Q: The target is the Toprim domain of UPF0292 protein PH1700 from Pyrococcus horikoshii: EGAIIVEGARDEASLRKLGVRAEIIKLSRLPLPEVALIASEYDEVMILTDLDRKGEELARKLAWYLEGYGCKVDTETRREL

The starting binder is a nanobody, numbered sequentially along its chain: EVQLLESGGGEVQPGGSLRLSCAASGFTFSTNPMSWYRQAPGKQREWVSVILDSGRTKYAESVKGRFTISRDNAKNTLYLQMSSLRAEDTAVYYCAKDEVRSYYDMYRYWGQGTLVTVKP

Backbone model:
Amino acid sequence: EGAIIVEGARDEASLRKLGVRAEIIKLSRLPLPEVALIASEYDEVMILTDLDRKGEELARKLAWYLEGYGCKVDTETRREL
Amino acid sequence: EVQLLESGGGEVQPGGSLRLSCAASGFTFSTNPMSWYRQAPGKQREWVSVILDSGRTKYAESVKGRFTISRDNAKNTLYLQMSSLRAEDTAVYYCAKDEVRSYYDMYRYWGQGTLVTVKP
Repeated sequence: EGAIIVEGARDEASLRKLGVRAEIIKLSRLPLPEVALIASEYDEVMILTDLDRKGEELARKLAWYLEGYGCKVDTETRREL
Repeated sequence: EVQLLESGGGEVQPGGSLRLSCAASGFTFSTNPMSWYRQAPGKQREWVSVILDSGRTKYAESVKGRFTISRDNAKNTLYLQMSSLRAEDTAVYYCAKDEVRSYYDMYRYWGQGTLVTVKP
């Protein structure tokens, strides 16, 4: 069972338009440690932030927190999309 | 400048209890998430619990229901109340603080650790 972290509502809408049905967690309202704690309840977490510098930094910081909590994190699919 | 000092470890029999403390200095304690980790001999260090500045907590499955993390921001002190201890809880326990400055500058500060031994 897994979740996808995205930056905001536009990203969520884009994924839903592409047919994605997974649980989506949006970053826009919470500090990163809070997002990581919520996401850590899932077996696997994919981080799909934007491919710009800000999105890359967010993805690395989130992965840091999640890996610190022992959660399996997928950042490679982000680059493929 | 970041200093973390654990205390409260010792020997205890199975089913017993201990409370660990971590005195923190060199940073604004009240706005930082704090964690406990542990390392048994010959094993990798593993995460035990986290408490966020919001007060929200999470525990590793192996300790859920037995351990309680808490903090006292007025005393800059992190706690781990351990109950129903088992032999597999034997480890050096570390408190930790993440430093997340930038893309290339992420680090976890550790204390010196405090040994908990649960006699078989």

A: All structures and binding outcomes here are predictions, with no experiments behind them.

Q: Is binding impaired by R101L, in the binder's CDR3?

A: No, predicted binding is preserved. Arg101 only grazes the target's Glu57, and leucine only grazes its Glu57 and Lys61, so this position seems to contribute little. The starting design remains the incumbent, the best so far and the base for new substitutions.

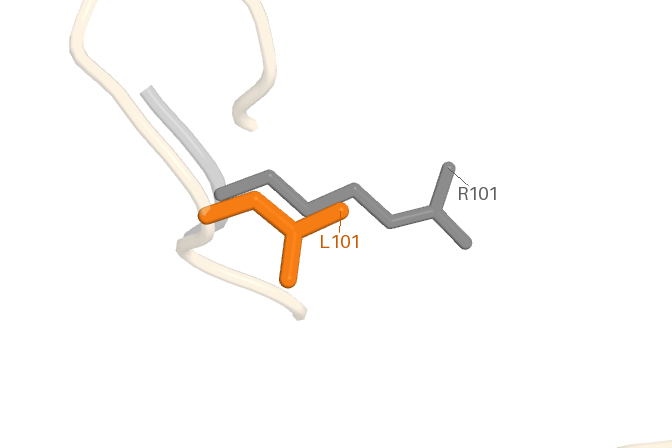
R101L, with no target residue near enough to draw; close-ups show the old side chain in gray, the new in orange and target residues in blue. Each close-up shows one of several predicted models, with close polar atoms joined by dashes; the discussion ignores those that don't recur across predictions.

Q: Will the target be bound less tightly after L52I, D98L and Y103W?

A: Yes, far less tightly in the prediction, so the incumbent stays. In the incumbent, Leu52 rests against the target's Pro33, Glu34 and Leu37, Asp98 hydrogen-bonds to target Trp64, and Tyr103 lies against target Glu57 and Arg60. Leucine's side chain cannot make that hydrogen bond, but this design has no reliable bound structure, and the blame can't be assigned.

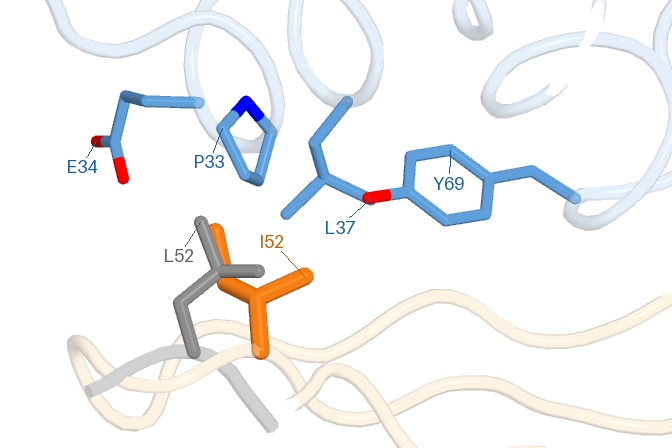
L52I beside target Pro33, Glu34, Leu37 and Tyr69.

Q: Are T57S and Y107P tolerated without loss of affinity?

A: No, much of the predicted affinity is lost, and both are dropped. The binder's Thr57 and Tyr107 merely brush target Leu37 and Trp64, respectively. Proline restricts the backbone and might distort CDR3, but with no dependable model of the complex, that is a guess.

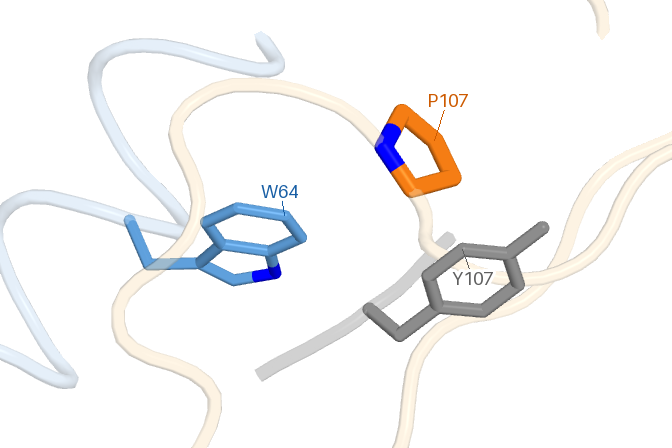
Y107P, overlaid on the incumbent's pose, near target Trp64.

Q: Give me a call on P33L: keep, cut, or indifferent?

A: Keep; predicted binding improves, making this the incumbent. The binder's Pro33, in CDR1, touches the target's own Pro33. Leucine holds that contact and also reaches target Tyr65, so the longer hydrophobic side chain probably covers more of this nonpolar patch.

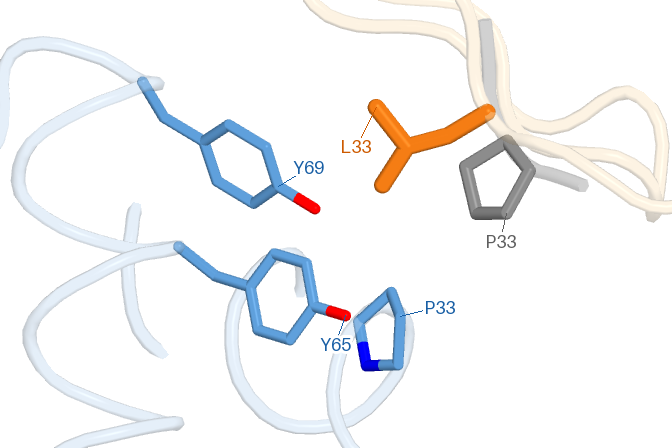
P33L beside target Pro33, Tyr65 and Tyr69.

Q: True or false: V100Y strengthens binding to the target.

A: False; modelled binding gets weaker, so valine stays. The binder's Val100 nestles among Lys61, Trp64 and Tyr65 on a target helix. Tyrosine keeps Lys61 and hydrogen-bonds to target Glu57, but leaves both aromatic rings. The new bond apparently doesn't repay the lost packing.

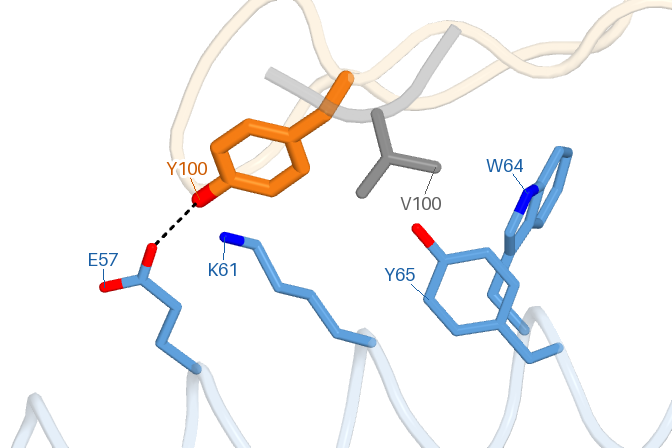
V100Y with target Glu57, Lys61, Trp64 and Tyr65.

Q: Is binding impaired by V100W with R108H?

A: Yes, the prediction has it severely impaired, and neither is kept. The incumbent's Val100 and Arg108 both lean on target Trp64. The new design can't be placed reliably, so its contacts are unknown. A poor fit for bulky rings at position 100 would agree with V100Y, though histidine may also contribute.

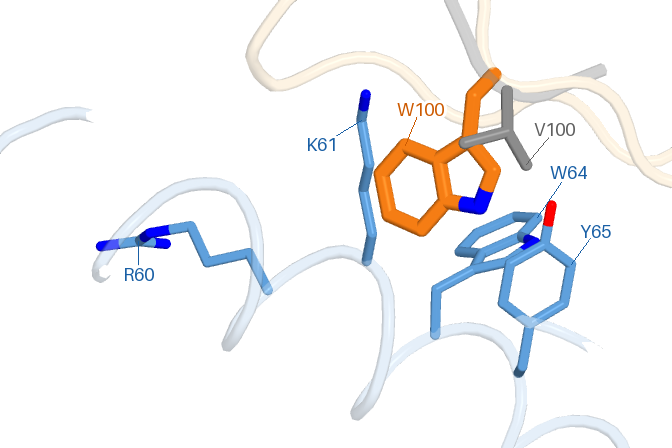
V100W, overlaid on the incumbent's pose, with target Arg60, Lys61, Trp64 and Tyr65.

Q: Will the target be bound less tightly after S54Y and Y107M?

A: Yes, less tightly as modelled, so the incumbent stands. Ser54, in CDR2, hydrogen-bonds to target Glu34, which tyrosine hardly touches. Binder position 107 just skims target Trp64 either way. The lost hydrogen bond is the likelier cause, though neither substitution is seen alone.

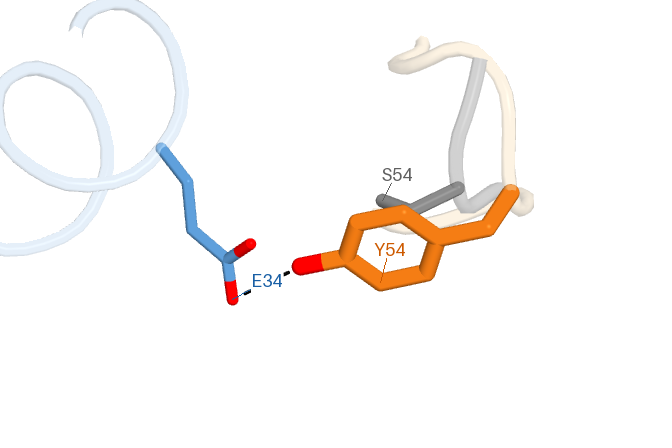
S54Y beside target Glu34.

Q: Are F29V, K58R and V100P tolerated together?

A: No, predicted affinity is lost, and none is carried forward. Binder position 29 has no lasting target contact before or after, and Arg58 preserves lysine's salt bridge to target Glu41. Pro100 keeps target Tyr65 but gives up Lys61 and Trp64, and the binder's Asp98 loses its hydrogen bond to Trp64. That suggests a disturbed CDR3, without isolating the proline.

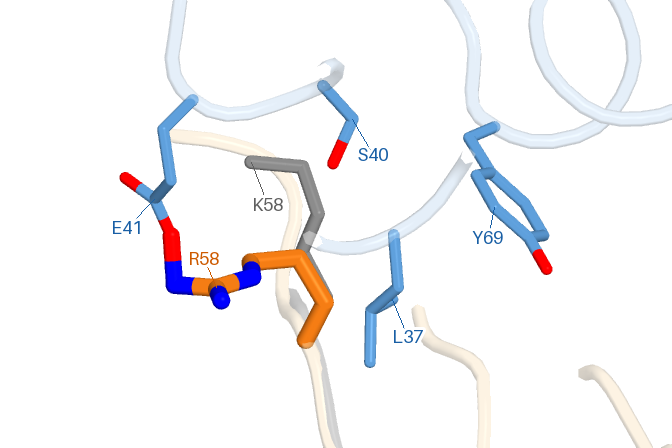
K58R with target Leu37, Ser40, Glu41 and Tyr69.

Q: What's the call on L33A with D98E: keep, cut, or indifferent?

A: Cut; computed binding worsens sharply. Alanine loses the hold that the binder's Leu33 has on target Pro33 and Tyr65. The binder's Glu98 still hydrogen-bonds to target Trp64, but its packing shifts from that ring to Tyr65. Both the uncovered nonpolar patch and the longer acid could matter.

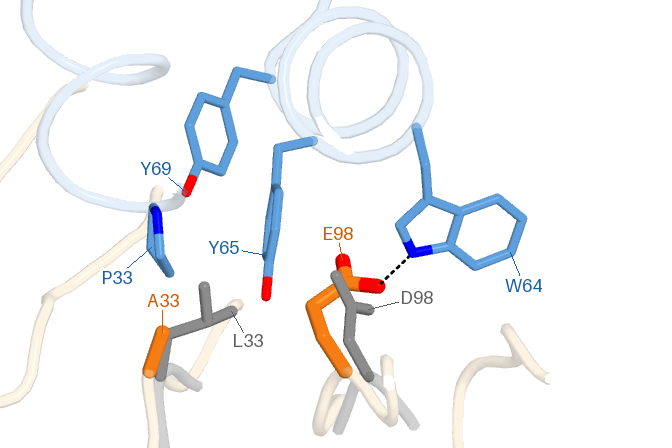
D98E and L33A with target Pro33, Trp64, Tyr65 and Tyr69.

Q: True or false: R108V strengthens binding.

A: False; binding is predicted to weaken, so arginine stays. Both side chains rest on target Trp64, and the binder's Tyr103 even gains contact with target Glu56, so the contacts don't explain the loss. Perhaps arginine's long chain and flat, charged tip suit an aromatic ring better.

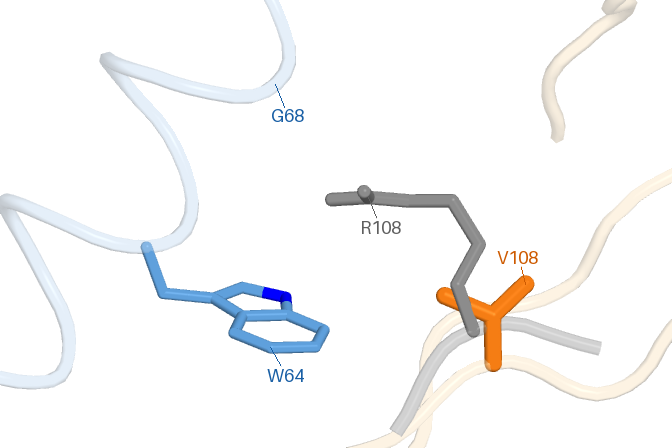
R108V near target Trp64 and Gly68.

Q: Is binding impaired by R56N with Y103A?

A: Not at all; predicted binding is enhanced, and this becomes the incumbent. In CDR2, Asn56 replaces arginine's salt bridge to target Glu34 with a hydrogen bond and still touches target Leu37. In CDR3, Ala103 keeps tyrosine's contacts with target Glu57 and Arg60 and adds Lys61, while the binder's Tyr104 settles onto Glu57 and Arg60. A smaller residue may let the loop sit closer to the helix, but the gain belongs to the pair.

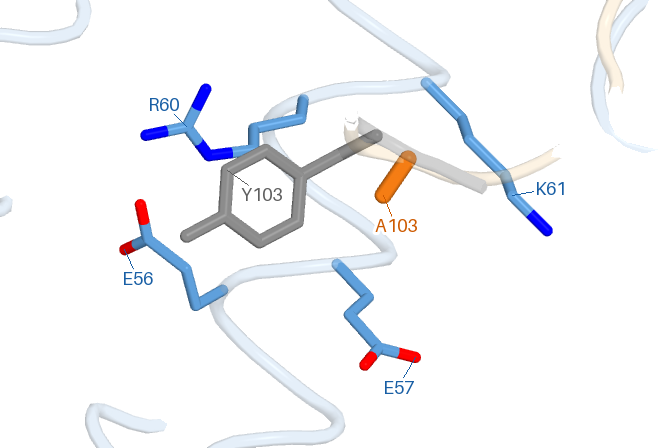
Y103A with target Glu56, Glu57, Arg60 and Lys61.

Q: Will the target be held less tightly after M34I, A103Y and Y107K?

A: Yes, a looser hold is predicted, and the incumbent remains. Before and after, binder position 34 makes no stable target contact and position 107 only brushes target Trp64. With tyrosine back, position 103 loses target Lys61, and the binder's Tyr104 leaves target Glu57 and Arg60. The binder's Leu33 also shifts from target Pro33 to Tyr69. This fits a preference for a small residue at 103, though the other substitutions could act indirectly.

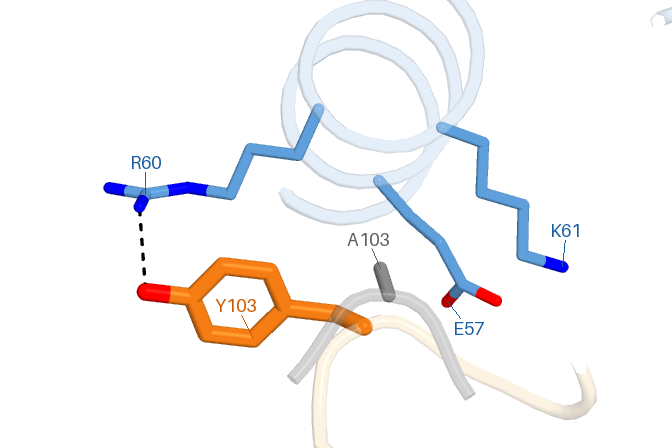
A103Y beside target Glu57, Arg60 and Lys61.

Q: Are D98G, Y104E and M106V tolerated without loss of affinity?

A: No, computed affinity falls steeply, and all are discarded. Glycine removes Asp98's hydrogen bond to target Trp64. The binder's Glu104 forms a salt bridge with target Arg60, but lacks tyrosine's packing against that residue and Glu57. The binder's Met106 spans target Arg60, Lys61 and Trp64, whereas valine reaches only Trp64. A new charge pair seems unable to replace so much close contact.

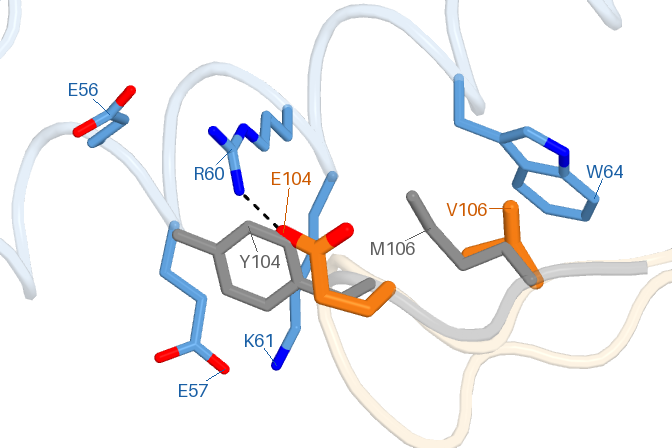
M106V and Y104E with target Glu56, Glu57, Arg60, Lys61 and Trp64.

Q: Give me a call on L33E, V50R and A103Y: keep, cut, or indifferent?

A: Cut; modelled binding is far worse. The binder's Glu33 and Arg50 hydrogen-bond to target Tyr65 and Tyr69, respectively, but put charges where leucine and valine offer nonpolar contact. Stripping water from those charges may cost more than the bonds return. The binder also loses Trp47's hydrogen bond to the backbone of target Gly68, position 103's contact with target Lys61 and Tyr104's with target Glu57, so the cause may be shared.

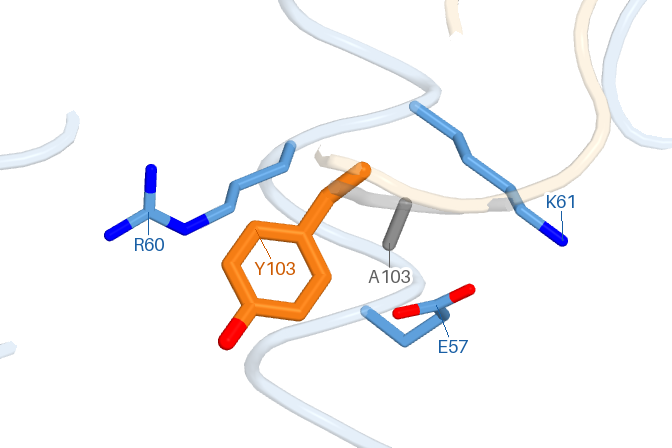
A103Y with target Glu57, Arg60 and Lys61.

Q: True or false: K58R, V100P and A103Y together strengthen binding.

A: False; predicted binding gets much weaker, and the incumbent holds. The binder's Arg58 adds a hydrogen bond to target Ser40 but loses the salt bridge to Glu41. Pro100 trades target Lys61 and Tyr65 for Trp64, and Tyr103 hydrogen-bonds to target Glu56 and Arg60 while leaving Lys61. No single culprit emerges, but extra hydrogen bonds are again no guarantee.

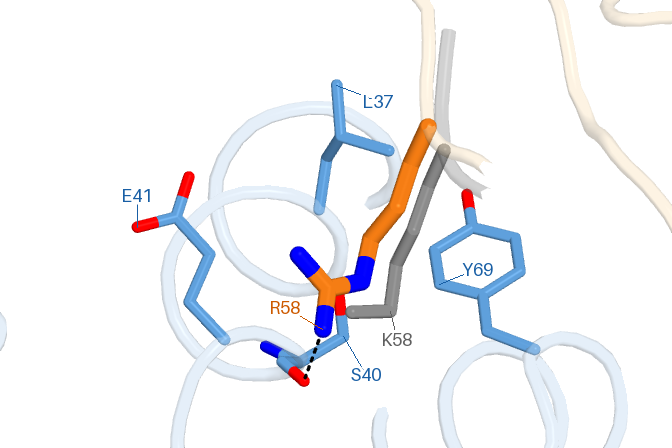
K58R beside target Leu37, Ser40, Glu41 and Tyr69.

Q: Is binding impaired by T57I, K58R and M106F?

A: Not at all; it's enhanced in the prediction, giving a new incumbent. The binder's Ile57, like threonine, only skims target Leu37. Arg58 keeps the salt bridge to target Glu41 and packs against it, but lets go of Ser40. Phe106 covers target Arg60, Lys61 and Trp64, as methionine does. Elsewhere, the binder's Trp47 loses its hydrogen bond to target Gly68, and Asn56 leaves target Leu37. The contacts don't readily explain the gain. A flat ring may fit more snugly beside Trp64, but no design tests that alone.

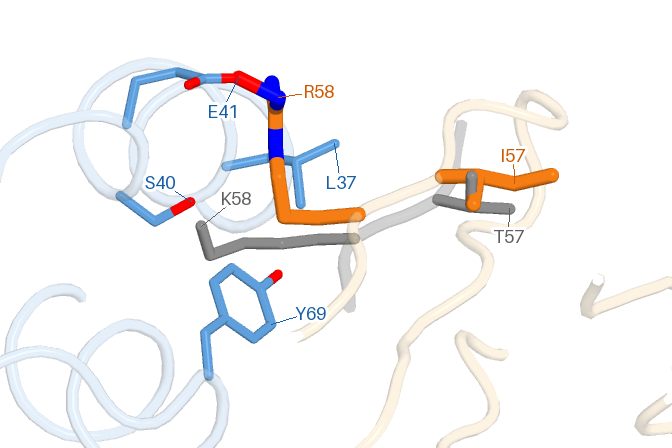
K58R and T57I with target Leu37, Ser40, Glu41 and Tyr69.

Q: Is V50I tolerated without loss of affinity?

A: No, a large loss is predicted, so valine stays. Either side chain touches target Tyr69, but with isoleucine the binder's framework residue Trp47 comes away from target Gly68 and Gly70. This spot seems too tight for even one more carbon.

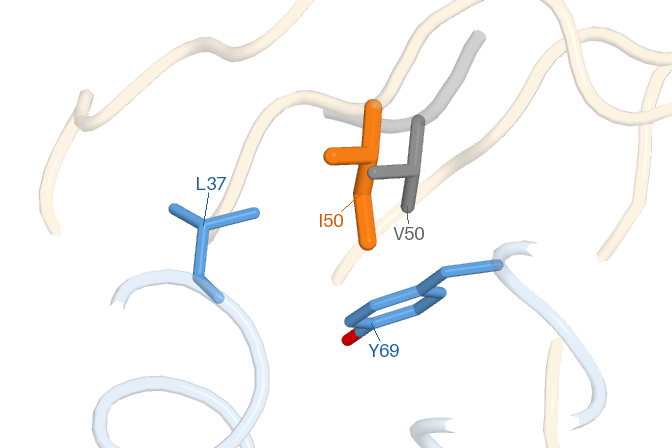
V50I near target Leu37 and Tyr69.

Q: Which design is best overall?

A: The incumbent carrying P33L, R56N, T57I, K58R, Y103A and M106F. Its interface is modelled with confidence, and it is predicted to bind far better than the start: EVQLLESGGGEVQPGGSLRLSCAASGFTFSTNLMSWYRQAPGKQREWVSVILDSGNIRYAESVKGRFTISRDNAKNTLYLQMSSLRAEDTAVYYCAKDEVRSAYDFYRYWGQGTLVTVKP

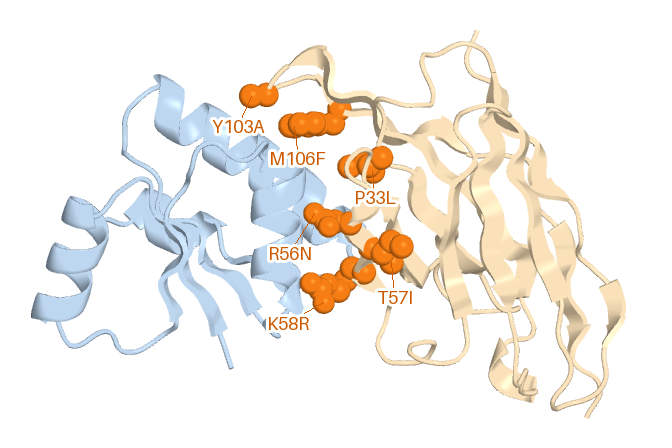
The whole final complex, with the target in pale blue, the binder in pale orange and side chains that differ from the start as orange spheres.

Q: What does this target want from a binder?

A: The predictions favor closely fitted packing around the target's Trp64, Tyr65 and Tyr69. On the binder, that means a hydrophobic leucine at 33, compact valines at 50 and 100, and arginine rather than valine at 108, each supported by a single substitution. The framework takes part too, with Trp47 lying over target Gly68 to Gly70 and Tyr37 hydrogen-bonding to the Gly68 backbone.

Other preferences rest on combined substitutions and are less certain. In CDR3, the predictions favor Asp98 bonding to target Trp64, a small residue at 103, and large side chains, Tyr104 and Phe106, along the helix. In CDR2, they favor nonpolar Leu52 against target Pro33 and Leu37, small polar Ser54 and Asn56 facing target Glu34, and a positive charge at 58 for target Glu41.

They argue against extra bulk at binder positions 50, 54, 100 and 103, charges at 33 and 50, proline at 100 or 107, and giving up good packing for a new hydrogen bond or salt bridge.